Interviewer: The target is a DUF4440 domain-containing protein from Actinomycetes.

Target sequence: MSDVDCGVKSELDELMKVFLGAFTNTGGRAPDVDAVRKVFIPEGMIIKNLGGEPVVHDLDSFIEPRRRILTDGTLTDFSEWEVAERTEIFGSIAHRFSEYRKSGRHGGVWFEGEGRKTTQFVRTPAGWRMSSMAWDDLPAPTGDGPGRAQPPAASSAPSGTS

Starting binder: MKKLTYEEQFLAFADKVAEIAAEVVAEENEEDEDGDEVTAMLYDYKKDGQYRIRINYYINGILKELSVMVITFDNPPEDPAEDLRRIIRAVRKQ

Predicted complex (target, then binder):
Amino acid sequence: MSDVDCGVKSELDELMKVFLGAFTNTGGRAPDVDAVRKVFIPEGMIIKNLGGEPVVHDLDSFIEPRRRILTDGTLTDFSEWEVAERTEIFGSIAHRFSEYRKSGRHGGVWFEGEGRKTTQFVRTPAGWRMSSMAWDDLPAPTGDGPGRAQPPAASSAPSGTS
Amino acid sequence: MKKLTYEEQFLAFADKVAEIAAEVVAEENEEDEDGDEVTAMLYDYKKDGQYRIRINYYINGILKELSVMVITFDNPPEDPAEDLRRIIRAVRKQ
């Protein structure tokens, strides 16, 4: 990686850190969800695609529901973070593939998630910014150990006995 | 008399959680007559040195965001059935 690309990569790393950190409310801290606007172009697009119809957001429709649930007690002790990435820089544009994890309490119940994000970046006169992001969550956990997957027994009994 | 290993104890616990989840899912489907079907899939695994049970909830075959409950064997919930009911009901309100 050239010296110029190392500087750009560090800038893109920081944009991702700011984006993922915007939703942190661990320890009762207030989230900084408006930081999303600082790292995106105003016309930014964020897409959730978890296996049904894709949900396409502009920045307002992405941020405001998250502000609500992260501050009204619905979603507490939330954090998310990147665990692996691959970033390619092509002059004044770039893209990033990320593996990420998240955790928190939803309605008081501990949850964890993991998935993948794709992020597009553009260089502007004000610096590098995100232009779009999409994400998908993995249905099965990654890890070691027994690794059994099973449906609940009552829903899959072919003979109808229990 | 030979004791169960910690992993064997965990697998027995995971089987019990699966039975509880089956009962809760059946109850939730009976209470919701709007045609939205809840289904679940359980995974037992080890991550970061801890045995865990992950429970994915699907509404009409679609995994819902923030619906994946995780139980650690080192600190299991006191009432797994109630926790399962809470997260299903929270997810349905989305």

Designer: The structures and outcomes here are all model predictions, untested by experiment.

Interviewer: Binder A22, in the first helix, rests against target P152 and A154. What does A22E do to binding?

Designer: It leaves predicted binding about unchanged. The glutamate keeps P152 but loses A154, and neither offers its charge a partner. We keep the starting design.

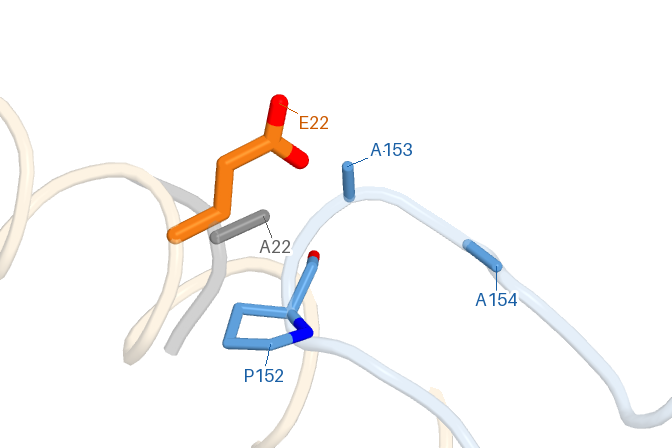
A22E beside target P152, A153 and A154, with the old side chain gray, the new one orange and target residues blue. The close-ups each come from a single predicted structure, whose polar contacts are dashed; the text goes by what most predictions agree on, which may be fewer bonds.

Interviewer: Binder Y43 lies against target A140, P141 and A149. Binder L66, in a loop, touches target H106 and F111, with a backbone hydrogen bond to H106. Does Y43W/L66D improve binding?

Designer: No, predicted binding is on a par, so neither stays. Tryptophan keeps the tyrosine's partners. Aspartate forms a salt bridge with target K102 but also sits near the negative D137, so those effects may offset each other.

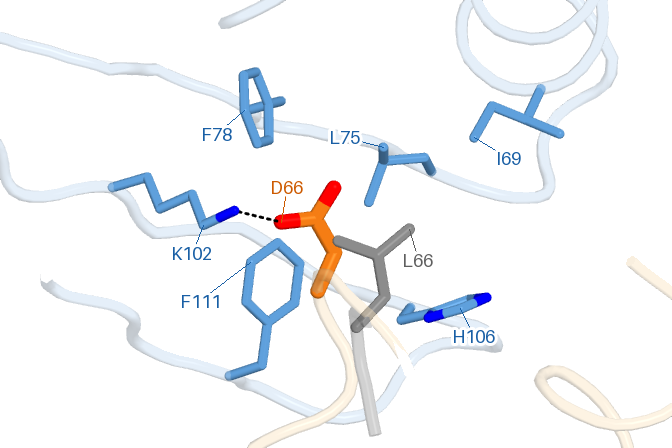
L66D with target I69, L75, F78, K102, H106 and F111.

Interviewer: Back at binder A22, beside target P152 and A154, does A22N bring stronger binding?

Designer: No, computed binding matches the starting design. Asparagine only grazes target P152 and A153. Together with A22E, this suggests that the alanine's packing contributes little.

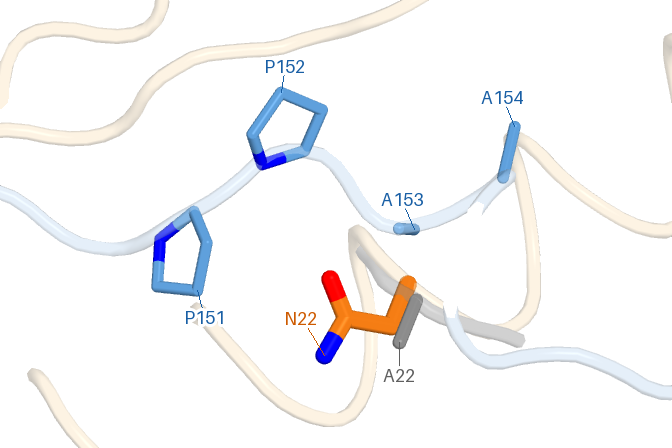
A22N with target P151, P152, A153 and A154.

Interviewer: Binder E7, in the first helix, just brushes target P146. How would E7D shift binding?

Designer: Probably not at all, according to the prediction. The shorter aspartate has no lasting contact with the target, but there was little to lose.

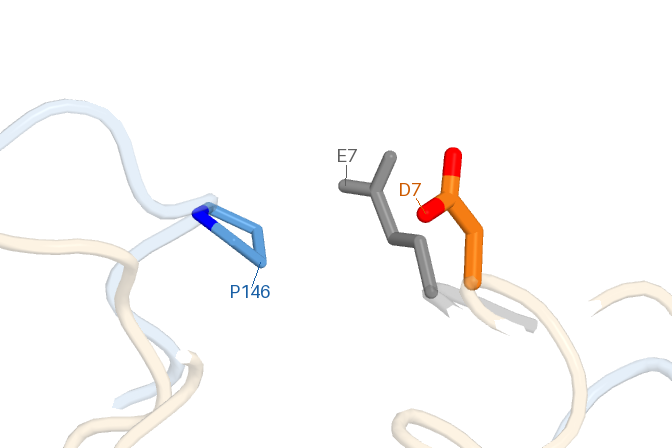
E7D with target P146.

Interviewer: Binder A14 lightly touches target R148 and Q150, and binder L66 sits against target H106 and F111. What does A14D/L66W do?

Designer: It leaves modelled binding much the same, and we don't keep it. The binder shifts position, and tryptophan meets target L50, K102 and D137, hydrogen bonding to D137. The aspartate only skims R148 and A149, while the first helix loses packing against target P146 and P152. The new pose seems to trade one set of contacts for another.

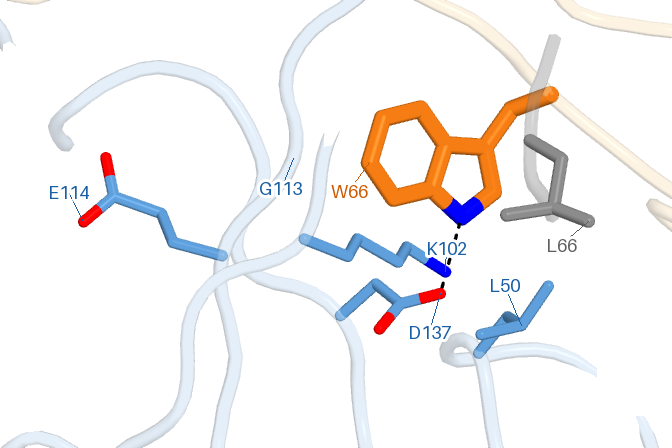
L66W with target L50, K102, G113, E114 and D137, the old binder laid onto the new pose.

Interviewer: Binder A18, in the first helix, makes glancing contact with target Q150 and P152. Is A18I an improvement?

Designer: No, predicted binding is level, so alanine stays. Isoleucine packs against both residues, but binder L11 loses its contact with target R148, which may cancel the benefit.

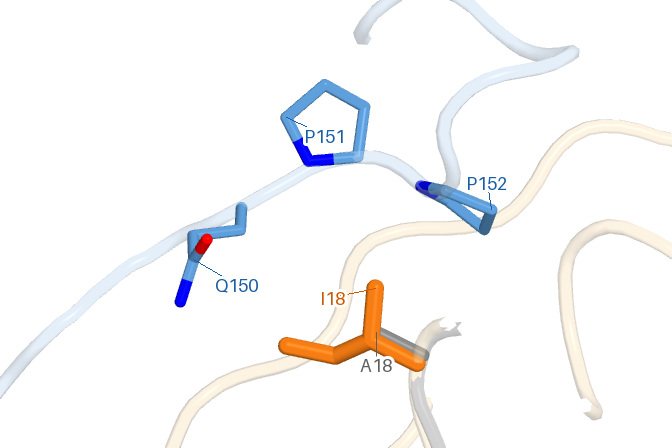
A18I with target Q150, P151 and P152.

Interviewer: Does L66K, replacing the binder leucine next to target H106 and F111, strengthen binding?

Designer: No, predicted binding weakens sharply, and we discard it. No reliable pose emerges, so any explanation is tentative. Aspartate was tolerated here alongside Y43W, so charge in itself is unlikely to be the problem. A positive charge may be unwelcome so close to target K102.

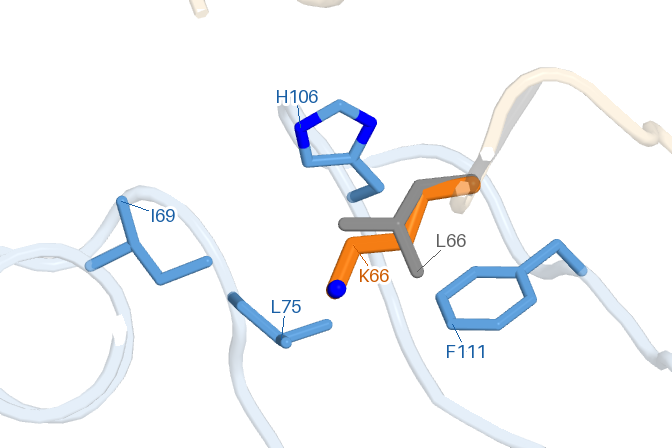
L66K with target I69, L75, H106 and F111.

Interviewer: Binder F10, in the first helix, touches target P146, and binder A40, in the first strand, touches target P152. How would F10Q/A40L shift binding?

Designer: It would likely weaken a great deal, so the pair is dropped. The binder can no longer be placed with confidence. Glutamine may remove useful nonpolar packing, or leucine may crowd the proline, but this trial cannot separate them.

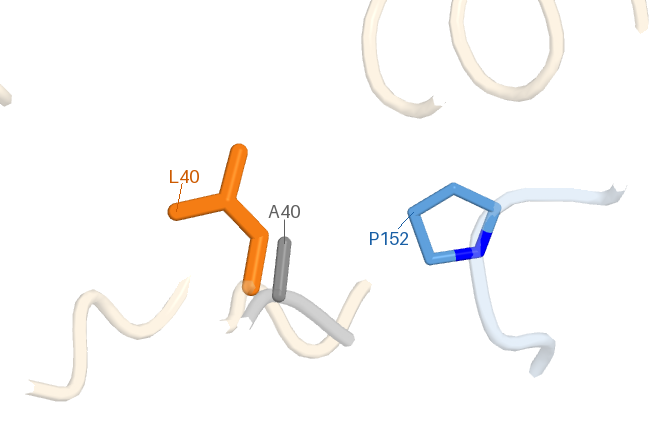
A40L with target P152, the variant laid onto the earlier design's pose.

Interviewer: Binder D15 and D44 both form salt bridges with target R148, and D44 also makes backbone hydrogen bonds with G147 and R148. What does D15S/D44S do?

Designer: It leaves predicted binding essentially unchanged and isn't carried forward. Both salt bridges vanish, but S44 keeps the backbone bond to R148, and binder D48 and G49 gain backbone bonds to target D144. Backbone pairing may matter more here than charge.

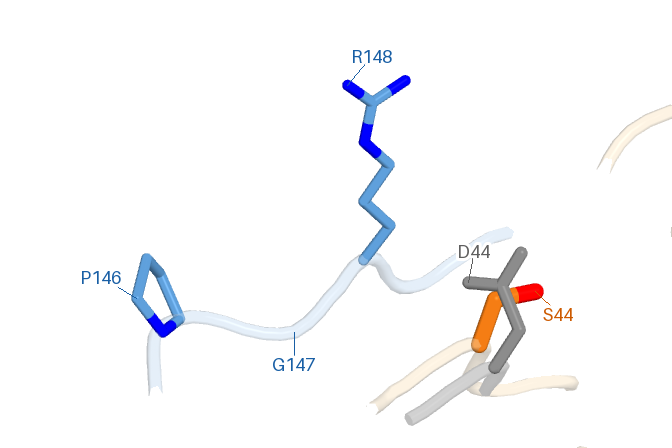
D44S with target P146, G147 and R148.

Interviewer: Does D44E, at that same binder position facing target G147 and R148, improve binding?

Designer: No, computed binding is comparable. Glutamate preserves the backbone pairing and salt bridge, and reaches target Q150 with a hydrogen bond. That extra bond apparently adds little, perhaps because it competes with water.

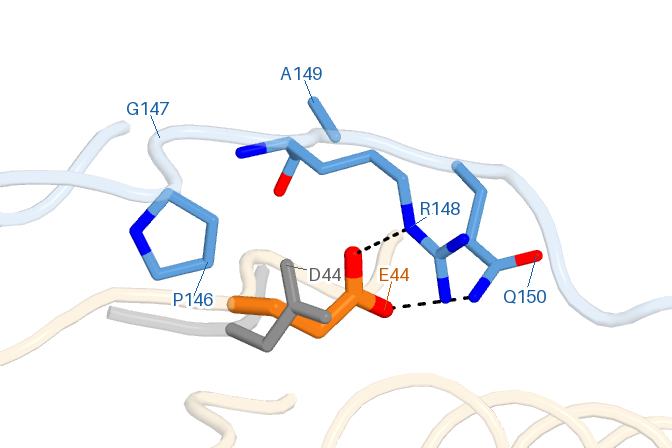
D44E with target P146, G147, R148, A149 and Q150.

Interviewer: Binder K47, in the first strand, forms a salt bridge with target E114 but lies near the positive R101. Does K47S give stronger binding?

Designer: No, the prediction matches the starting design, which remains the best design so far. Serine makes no persistent target contact, and losing an attraction together with a repulsion may come out even.

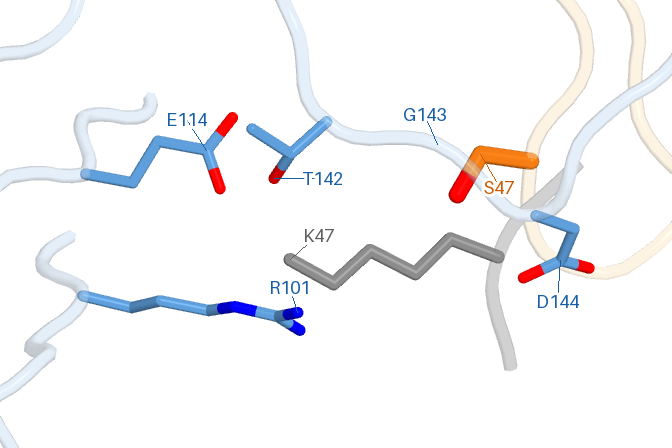
K47S with target R101, E114, T142, G143 and D144.

Interviewer: Binder I87, in the second helix, rests on target V109. How would I87F shift binding?

Designer: It is predicted to strengthen greatly, making this the best design so far. Phenylalanine keeps V109 and also reaches target H106 and F111. Its broad ring probably covers a largely nonpolar patch that isoleucine only partly reached. The gain comes even though binder R54 loses its salt bridge with target E114.

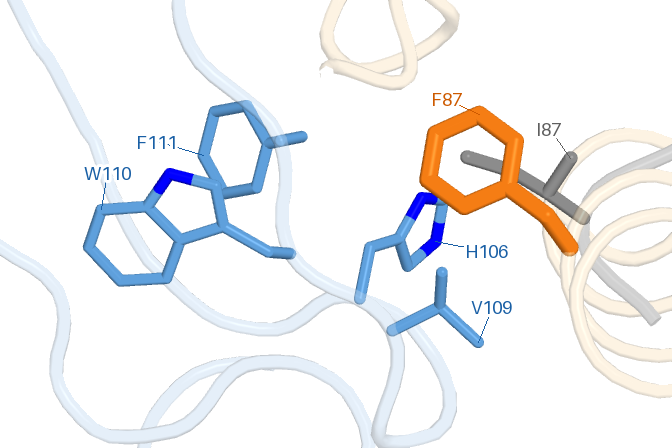
I87F with target H106, V109, W110 and F111.

Interviewer: With F87 in place, binder L66 touches target L75, H106 and F111. What does L66F do?

Designer: It enhances predicted binding, and we keep it. The ring retains those partners and the backbone bond to H106, and adds target I69 and F78. It seems to fill this hydrophobic pocket better than leucine. The larger tryptophan settled elsewhere, although that was with A14D and without F87.

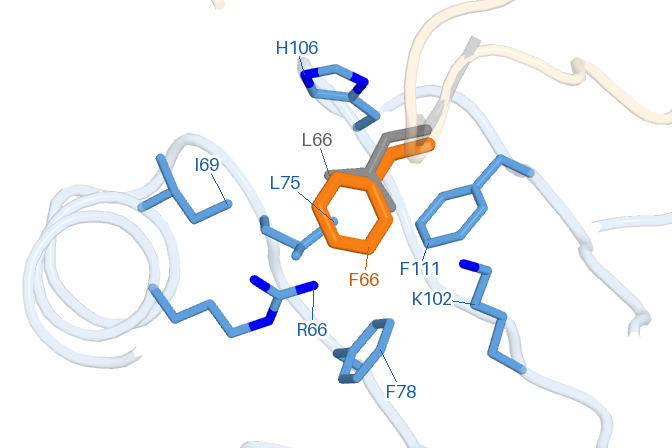
L66F with target R66, I69, L75, F78, K102, H106 and F111.

Interviewer: Binder K47 now contacts target T142 as well as E114, and is still near R101. Binder V68, in the third strand, pairs through its backbone with target E112. Does K47E/V68G improve on the best design so far?

Designer: Yes, predicted binding improves, and both mutations carry forward. Glutamate turns the repulsion from target R101 into a salt bridge, though it lies near the negative E112. Glycine keeps the backbone pairing, and binder A18 and E19 gain backbone bonds to target A153. The charge reversal is a plausible cause, but neither mutation was tried alone.

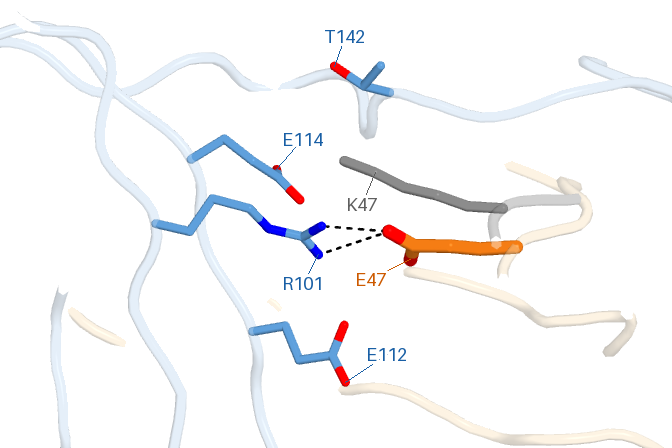
K47E with target R101, E112, E114 and T142.

Interviewer: Binder E19, in the first helix, has that backbone bond to target A153 and touches A154. Does E19Q bring stronger binding?

Designer: No, modelled binding stays about the same, so glutamate remains. Glutamine keeps both contacts and adds target S155. A backbone bond doesn't need a charged side chain, which may explain the indifference.

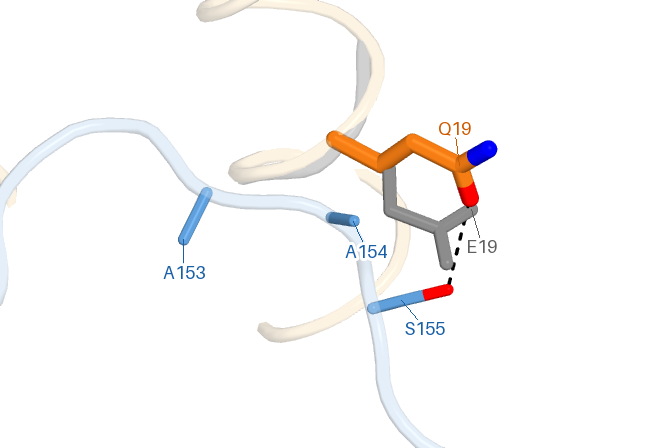
E19Q with target A153, A154 and S155.

Interviewer: Which design is best overall?

Designer: The one carrying K47E/L66F/V68G/I87F. It has a confidently modelled interface and is predicted to bind far better than the start.

Final binder: MKKLTYEEQFLAFADKVAEIAAEVVAEENEEDEDGDEVTAMLYDYKEDGQYRIRINYYINGILKEFSGMVITFDNPPEDPAEDLRRFIRAVRKQ

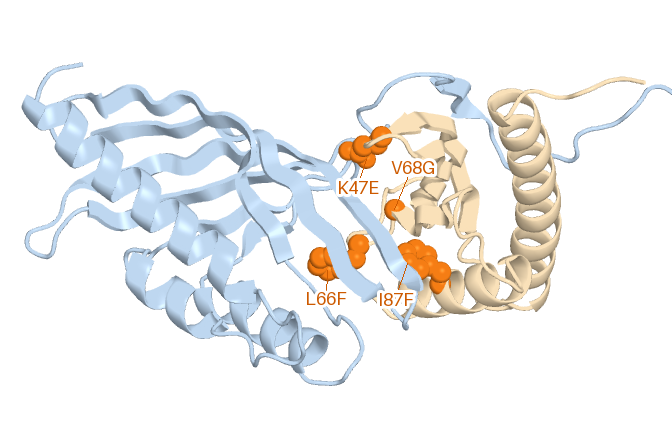
The whole final complex, with the target pale blue, the binder pale orange and side chains that differ from the start as orange spheres.

Interviewer: What does this target want from a binder?

Designer: The predictions most clearly favor phenylalanine at binder 87, against target H106, V109 and F111, and at binder 66, against target I69, L75, F78, H106 and F111.

Backbone pairing appears to carry much of the rest. Binder 42, 44 and 46 run along the target from D144 to Q150, while binder 68 and 70 pair with target E112 and W110. Nonpolar side chains at binder 10, 11, 40 and 41, and an aromatic one at 43, lie against the target's proline-rich tail. Glutamate at binder 47, facing target R101, is favored together with glycine at 68.

The changes tried at binder 7, 18, 19, 22 and 44 make little predicted difference, and the salt bridges to target R148 look dispensable. The predictions argue against lysine at binder 66, and against combining glutamine at 10 with leucine at 40.